Engineer: The site combines small hydrophobic patches with lysines and polar loops, so how does a binder cover the nonpolar surface while satisfying the charges and hydrogen-bonding groups beside it? The target is a Por secretion system C-terminal sorting domain from Chryseobacterium, and the binder is a nanobody.

Target sequence: MGTLGTSEISNEKKKKNTINIYPNPVKDILYIKSSNEVTKAEIYDTVGRVINSMGVKENTVNVSDLPKGNYLIKLFLKDKVSVQKFIKD

Starting nanobody: QVQLQESGGGLVQPGGSLRLSCAASGSGFSDYDMGWYRQPPGKQREWVATITSEGFTFYADSVKGRFAISRDNAKNTVYLQMNDLKPEDTAVYYCNAEGQDDDSWGQGTQVTVSS

Predicted complex (target, then binder):
């Protein structure tokens, strides 16, 4: 059972620095929830080919030009790299 | 939430190999993306490699072709096979588990590459 959107963040003892993207599916703009600034993103198709590489401003990524489908996004933070999955609609 | 313990570090000559292991305890290991990071002496921790819960792998440019990350979900373990080691690979290596609400780190294992 996940914590996806069902129970707002009410557990103060779990101050984890997790990274989430939304909405999923997404039409135009992916938003990134992160305690650290994300500076760069790379988007991959499901076979691991790089589709796009771009700078990230204000924790958003514009995906309006992507065809519908499934993608992976690699997010670069100061001291961490996170890979997330999203569906372009 | 998982707890992580690295092992397999040590002293090795340039050109040598080491295999690091990171054992996870707790629940939900198969749902975590697992990663290796390293902190060279006097520098900030840097990303090395990631293996997603689905098995996709990603590597920093500095280690591509020399390092291989893998996971064994039955043993709750992630591995880093390090080949063709160079002095610049000297660092404390940390295991990371990233879940939906959880970001866990191990204590680190020292790798020293020196002749």
């Amino acid at each position: 059972m996940g914590t996806l959107g069902t129970s707002e963040i009410s557990n103060e003892k779990k101050k984890k620095n997790t990274i989430n993207i939304y909405p999923n599916p997404v039409k135009d703009i992916l938003y990134i929830k992160s305690s650290n600034e994300v500076t760069k993103a790379e988007i991959y198709d499901t076979v691991g080919r790089v589709i796009n590489s771009m700078g990230v401003k204000e924790n958003t990524v514009n995906v309006s030009d992507l065809p519908k489908g499934n993608y992976l996004i690699k997010l670069f933070l100061k001291d961490k790299v996170s890979v997330q999955k999203f569906i372009k609609d | 939430q998982v707890q992580l313990q690295e092992s397999g570090g040590g002293l090795v000559q340039p050109g040598g190999s080491l295999r690091l292991s990171c054992a996870a305890s707790g629940s939900g290991f198969s749902d975590y993306d697992m990663g290796w990071y390293r902190q060279p002496p006097g520098k900030q921790r840097e990303w090395v490699a990631t293996i997603t819960s689905e098995g996709f792998t990603f590597y920093a440019d500095s280690v591509k072709g020399r390092f291989a990350i893998s996971r064994d979900n039955a043993k709750n373990t992630v591995y880093l096979q390090m080949n063709d080691l160079k002095p610049e690979d000297t660092a404390v290596y940390y295991c990371n588990a990233e879940g939906q609400d959880d970001d866990s780190w191990g204590q680190g294992t020292q790798v020293t590459v020196s002749s």

Analyst: All structures and effects on binding here come from computation, not measurement. Numbering is sequential along each chain, without an antibody scheme. At the start, the binder's framework Tyr37 and Trp47 meet target Lys80, Val81 and Lys74. CDR2 covers a patch around target Tyr44, Leu72 and Val83, while CDR3 brings acidic side chains to Lys80.

Engineer: Take F58Y with G99E. Binder Phe58, in CDR2, rests against target Tyr44, Lys74 and Val83, and Gly99, in CDR3, grazes target Thr18. What happens?

Analyst: The variant is predicted to bind far worse, so the starting design remains the parent. No reliable binding mode emerges. The added hydroxyl or the loss of a flexible glycine could be responsible, but there are no contacts to judge by.

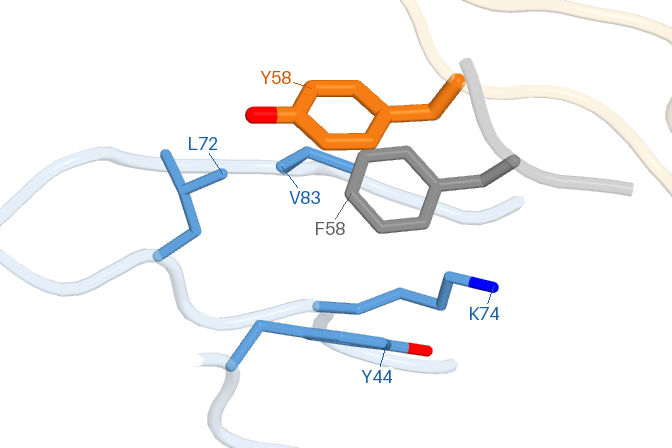
F58Y near target Tyr44, Leu72, Lys74 and Val83, with the old side chain gray, the new one orange and target residues blue. In every panel, a dashed line is a polar contact in that particular model; the text counts only contacts that most of the models share.

Engineer: What about E54D? Glu54, in CDR2, only brushes target Lys85.

Analyst: This is predicted to bind better and becomes the parent. Asp54 forms a salt bridge with Lys85. The charge is unchanged, so the shorter, less flexible side chain probably positions it more effectively.

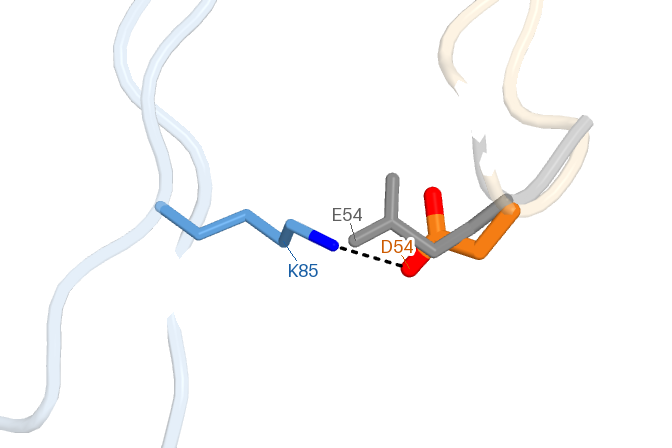
E54D beside target Lys85.

Engineer: And T52S with D103G? Thr52, in CDR2, contacts target Val83, and Asp103, in CDR3, makes a salt bridge with target Lys80.

Analyst: Predicted binding is far worse, and the parent stays. The nanobody docks differently, with Ser52 against target Lys85 and Gly103 making no lasting contact. Losing a methyl group by the valine or a charge by Lys80 could each contribute.

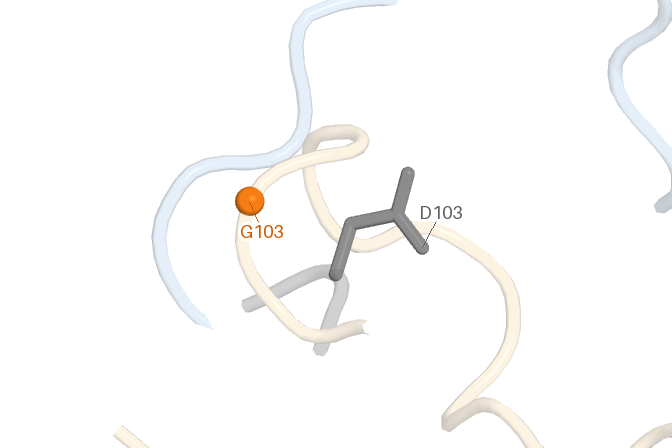
D103G, with the old binder laid onto the new pose and no target residue close enough to draw.

Engineer: How do D54L and F56W fare? Asp54 has its salt bridge to target Lys85, and Phe56, also in CDR2, lies against target Thr46 and Leu72.

Analyst: Together they are predicted to bind far worse and are dropped. The pose shifts, and Trp56 reaches target Val47 and Gly48 as well as the old partners, while Leu54 has no stable contact. The wider coverage may not repay the lost salt bridge, or the larger ring may itself displace the loop.

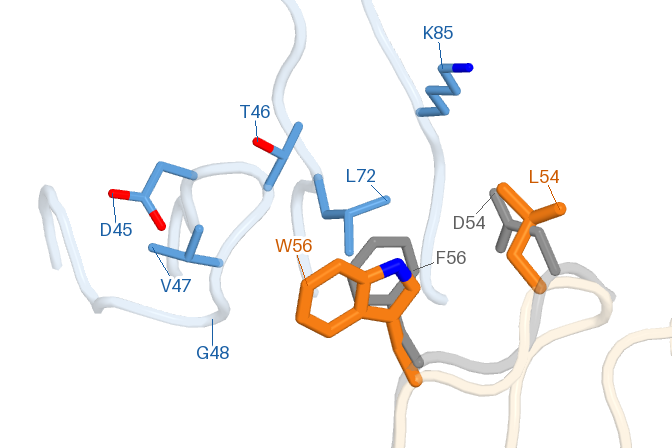
F56W and D54L with target Asp45, Thr46, Val47, Gly48, Leu72 and Lys85.

Engineer: Consider N96R with D102W, both in CDR3. In this parent, Asn96 sits at the fringe of target Lys80, and Asp102 lightly touches target Lys16 and Thr18.

Analyst: The pair is predicted to bind worse, so neither is kept. In a shifted pose, Trp102 lies along target Lys14, Lys15 and Lys16, and binder Arg45 pairs with target Asp79. Arg96 hydrogen-bonds to the backbone of target Val81 but puts positive charge against Lys80, which loses its salt bridge to binder Glu98. That electrostatic cost plausibly outweighs the gains.

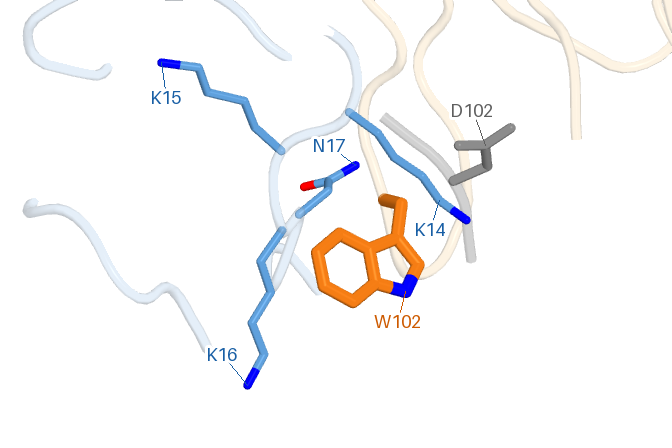
D102W near target Lys14, Lys15, Lys16 and Asn17, with the old binder laid onto the new pose.

Engineer: What do D33N and F58D do? Asp33, in CDR1, skims target Val83, and Phe58 covers target Tyr44, Lys74 and Val83.

Analyst: They are predicted to bind far worse, leaving the parent in place. Asn33 hydrogen-bonds to the Val83 backbone, and Asp58 gains a hydrogen bond to Tyr44 and a salt bridge with Lys74. However, position 58 no longer covers Val83, and binder Phe56 leaves target Thr46. The new polar bonds probably cannot replace that nonpolar burial, since a carboxylate is costly to strip of water.

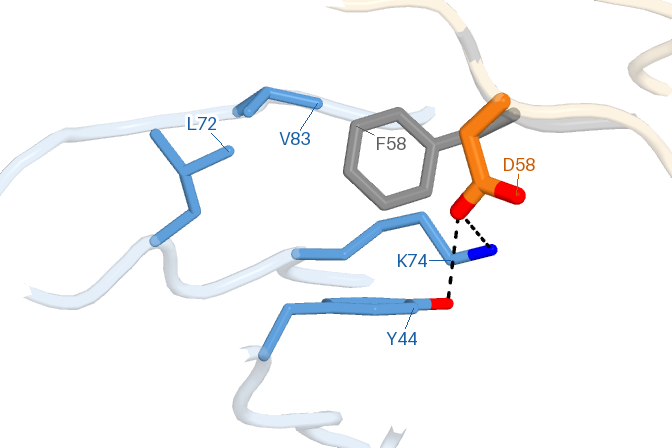
F58D with target Tyr44, Leu72, Lys74 and Val83.

Engineer: Suppose F58Y comes with E98D. Phe58 has the same partners, while Glu98, in CDR3, salt-bridges to target Lys80 and hydrogen-bonds to target Ser82.

Analyst: That variant is predicted to bind far worse and is set aside. Its placement on the target is uncertain. Both variants containing Tyr58 behave this way, which casts suspicion on the hydroxyl, though neither isolates it.

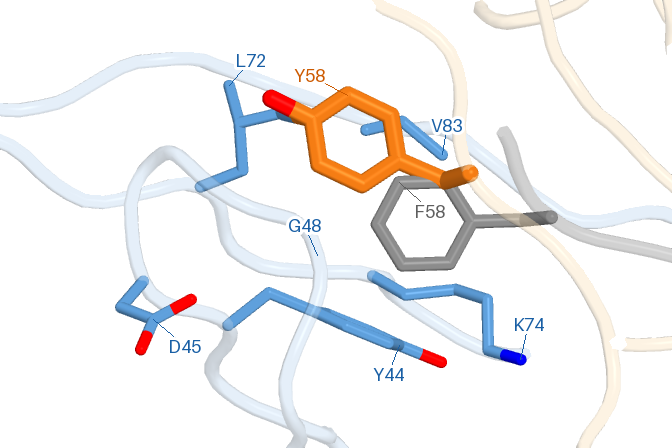
F58Y with target Tyr44, Asp45, Gly48, Leu72, Lys74 and Val83.

Engineer: What about F56Y with F58I? Phe56 meets target Thr46 and Leu72, and Phe58 meets target Tyr44, Lys74 and Val83.

Analyst: This combination is predicted to bind better and is the new parent. Ile58 keeps those partners, and Tyr56 adds target Lys85 to its own. The pose shifts: binder Tyr32 reaches target Lys16, Thr50 replaces Thr52 against Val83, and Asn96 hydrogen-bonds to Lys80, while Glu98 loses its bonds to Lys80 and Ser82. A smaller hydrophobe beside a more polar ring may seat CDR2 more comfortably, but the credit cannot be divided.

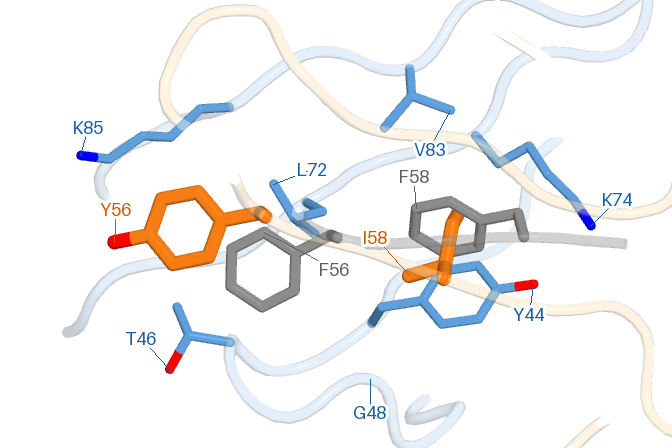
F58I and F56Y with target Tyr44, Thr46, Gly48, Leu72, Lys74, Val83 and Lys85.

Engineer: And S53D with E98D? Ser53, in CDR2, has no persistent target contact, and Glu98 now leans on target Val81.

Analyst: Binding is predicted to be worse, so the parent is unchanged. Asp53 only grazes target Lys85, Asp98 sits loosely by Val81 and Val83, and binder Asn96 loses its hydrogen bond to Lys80. Neither new carboxylate finds a firm partner, which may explain the decline.

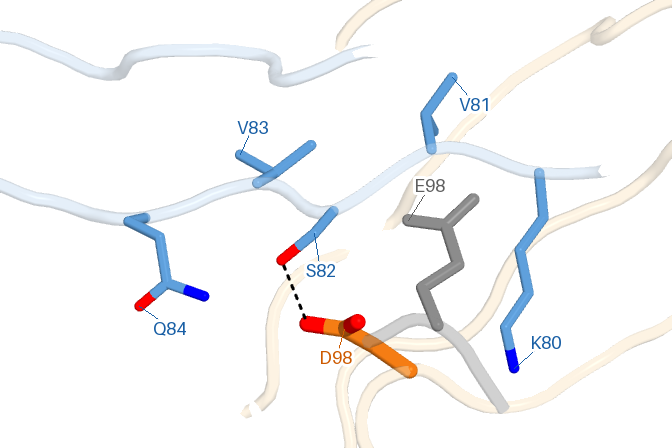
E98D with target Lys80, Val81, Ser82, Val83 and Gln84.

Engineer: How about T50E with I58F? Thr50, in CDR2, touches target Val83, and Ile58 sits against target Tyr44, Lys74 and Val83.

Analyst: These are predicted to bind far worse and are not carried forward. No dependable pose results. A charge against the valine is a plausible problem, although the restored phenylalanine could also fit this parent poorly.

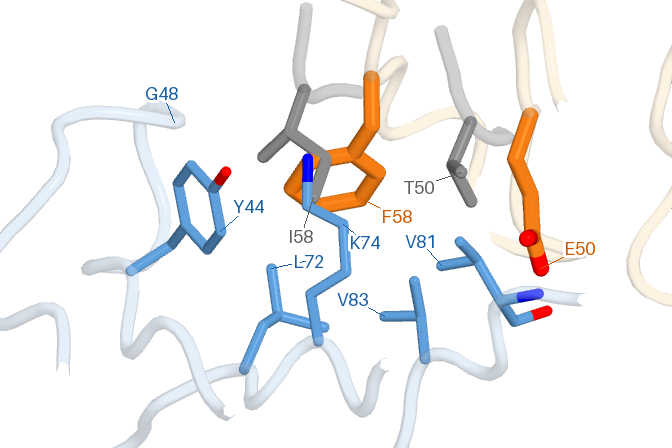
I58F and T50E with target Tyr44, Gly48, Leu72, Lys74, Val81 and Val83.

Engineer: Take E98D with Q100G. Glu98 rests on target Val81. Gln100, in CDR3, hydrogen-bonds to the backbone of target Lys16 and uses its own backbone to bond to Lys80.

Analyst: The variant is predicted to bind better and takes over as parent. Asp98 salt-bridges to Lys80 and hydrogen-bonds to target Asn17 and Ser82, while the Gly100 backbone bonds to Asn17 and Lys80. Binder Asp101 gains a hydrogen bond to target Thr18. At Lys80, a salt bridge from Asp103 appears as bonds from Asn96, Ala97 and Asp102 disappear. E98D also occurs in variants that fare worse, so glycine may permit a loop shape in which the short acid reaches its partners.

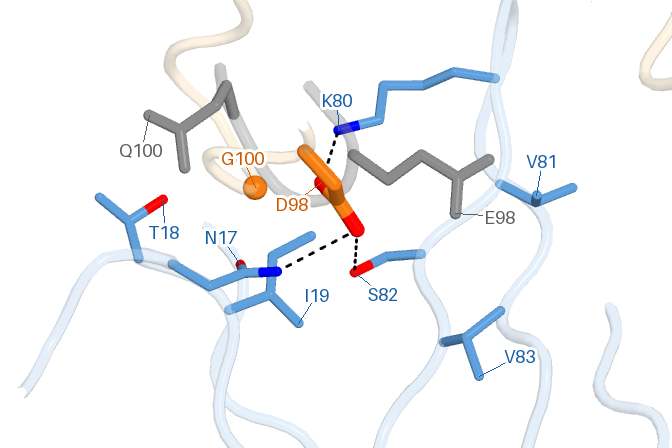
E98D and Q100G with target Asn17, Thr18, Ile19, Lys80, Val81, Ser82 and Val83.

Engineer: What does S53D do alone? Ser53 still has no regular partner on the target.

Analyst: It is predicted to bind about the same, and Ser53 stays. Asp53 forms a salt bridge with target Lys85, and binder Asp101 picks up target Ile19. Binder Asp54 already pairs with that lysine, so another acid may add little.

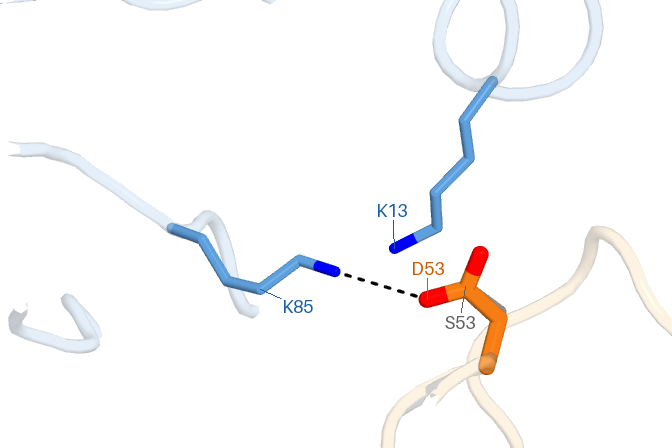
S53D with target Lys13 and Lys85.

Engineer: And I58F with D101F? Ile58 contacts target Tyr44, Lys74 and Val83. Asp101, in CDR3, hydrogen-bonds to target Thr18, Ser34, Ser35 and Asn36.

Analyst: The result is predicted to bind far worse, and the parent stands. There is no trustworthy pose to inspect. A phenyl ring cannot reproduce the aspartate's side-chain hydrogen bonds, which is a likely cost, but I58F may contribute too.

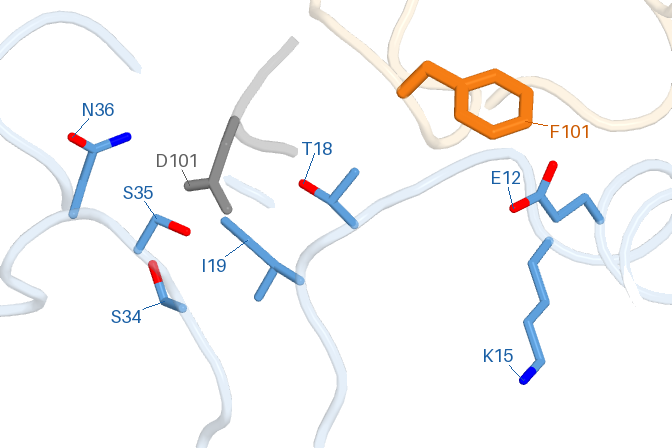
D101F near target Glu12, Lys15, Thr18, Ile19, Ser34, Ser35 and Asn36, with the variant laid onto the earlier design's pose.

Engineer: What about D102E? Asp102 makes only glancing contact with target Thr18.

Analyst: Predicted binding is essentially unchanged, so Asp102 is retained. Glu102 touches Thr18 just as lightly. This position seems peripheral enough to accept either acid.

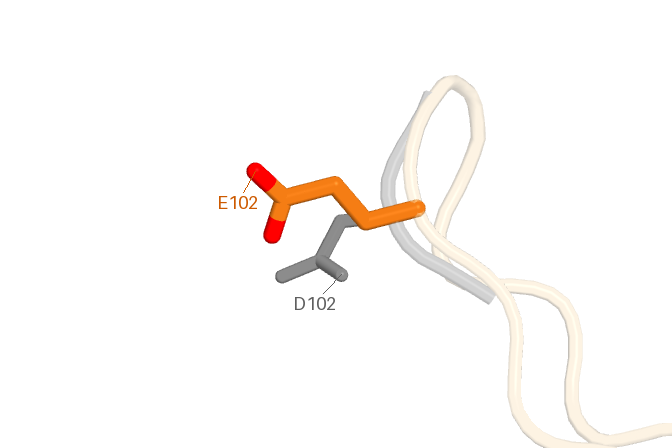
D102E, with no target residue close enough to draw.

Engineer: Consider D98E with G100N. Asp98 bonds to target Asn17, Ser82 and Lys80, and the Gly100 backbone bonds to Asn17 and Lys80.

Analyst: This pair is predicted to bind far worse and is discarded. Glu98 only skims target Val81, Ser82 and Val83, and Asn100 is left at the edge of Lys80. Binder Asn96 regains its bond to Lys80, but Gly99 and Asp101 lose contacts with target Thr18, and Asp101 loosens against Ser35. The larger side chains probably disturb the loop shape supporting this network.

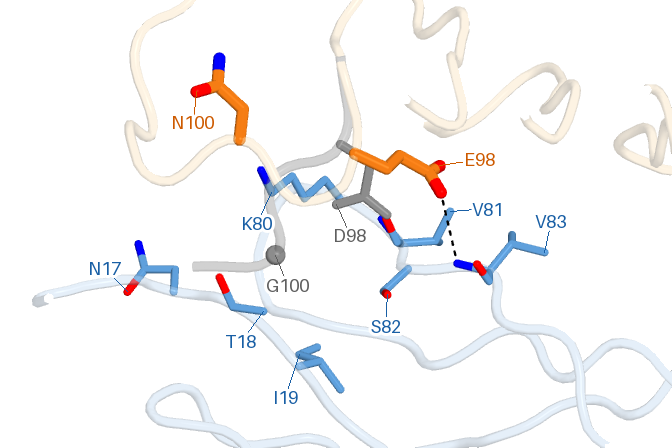
D98E and G100N with target Asn17, Thr18, Ile19, Lys80, Val81, Ser82 and Val83.

Engineer: How does T50P fare with D102E? Thr50 lies against target Val83, and Asp102 brushes target Thr18.

Analyst: The variant is predicted to bind far worse, so the parent remains. Pro50 contacts target Val81 and Val83, binder Thr52 reaches Val83, and Ile58 reaches target Leu72. Yet Glu102 has no lasting contact, and binder Gly99 and Gly100 lose backbone bonds to target Thr18 and Asn17. Since D102E alone makes little difference, proline is the likelier cause. It lacks a backbone NH and may distort its strand, though the contacts do not show how that reaches CDR3.

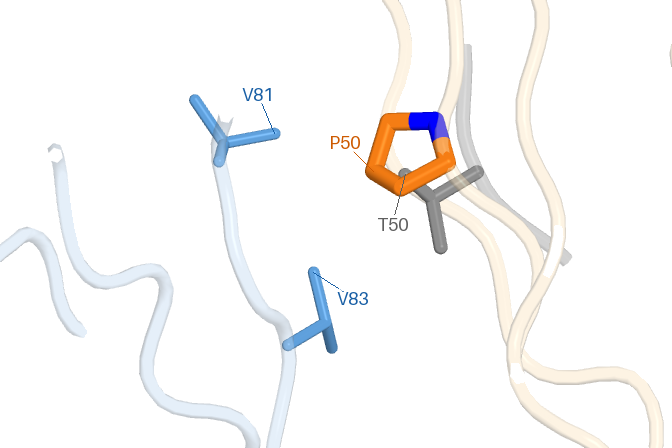
T50P with target Val81 and Val83.

Engineer: Which design comes out best overall?

Analyst: The one carrying E54D, F56Y, F58I, E98D and Q100G. It is predicted to bind far better than the starting nanobody, with a confidently modelled interface.

Final sequence: QVQLQESGGGLVQPGGSLRLSCAASGSGFSDYDMGWYRQPPGKQREWVATITSDGYTIYADSVKGRFAISRDNAKNTVYLQMNDLKPEDTAVYYCNADGGDDDSWGQGTQVTVSS

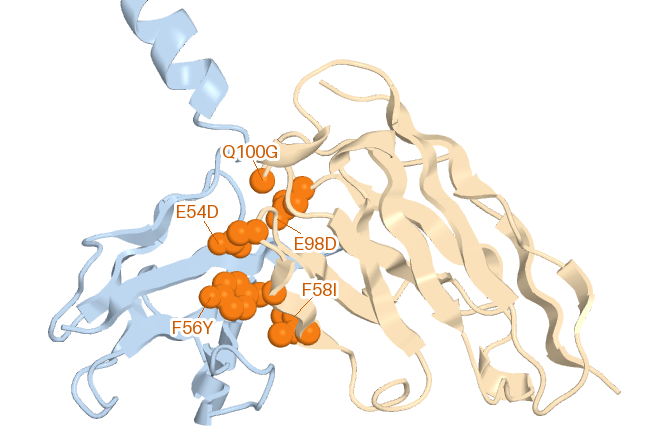
The whole final complex, with the target pale blue, the binder pale orange and side chains that differ from the start as orange spheres.

Engineer: So what does this target want from a binder?

Analyst: The predictions favor nonpolar cover over the strands, with short acids around it. Binder Ile58 covers target Tyr44, Lys74 and Val83, supported by Thr50 and Trp47. Tyr56 spans target Thr46, Leu72 and Lys85, and Asp54 pairs with that lysine. Target Lys80 is surrounded by binder Tyr37, Trp105, Asp98 and Asp103. In CDR3, Gly99 and Gly100 offer backbone bonds to target Thr18 and Asn17, and Asp101 engages Thr18 and the loop from Ser34 to Asn36.

They disfavor variants with positive charge beside Lys80, an acid at binder position 50 or 58, proline at 50, tyrosine at 58, or larger residues from 98 to 101, though all that evidence comes from paired changes. Extra contacts alone are not enough: the predictions favor those that preserve both the hydrophobic patch and the CDR3 hydrogen-bond network.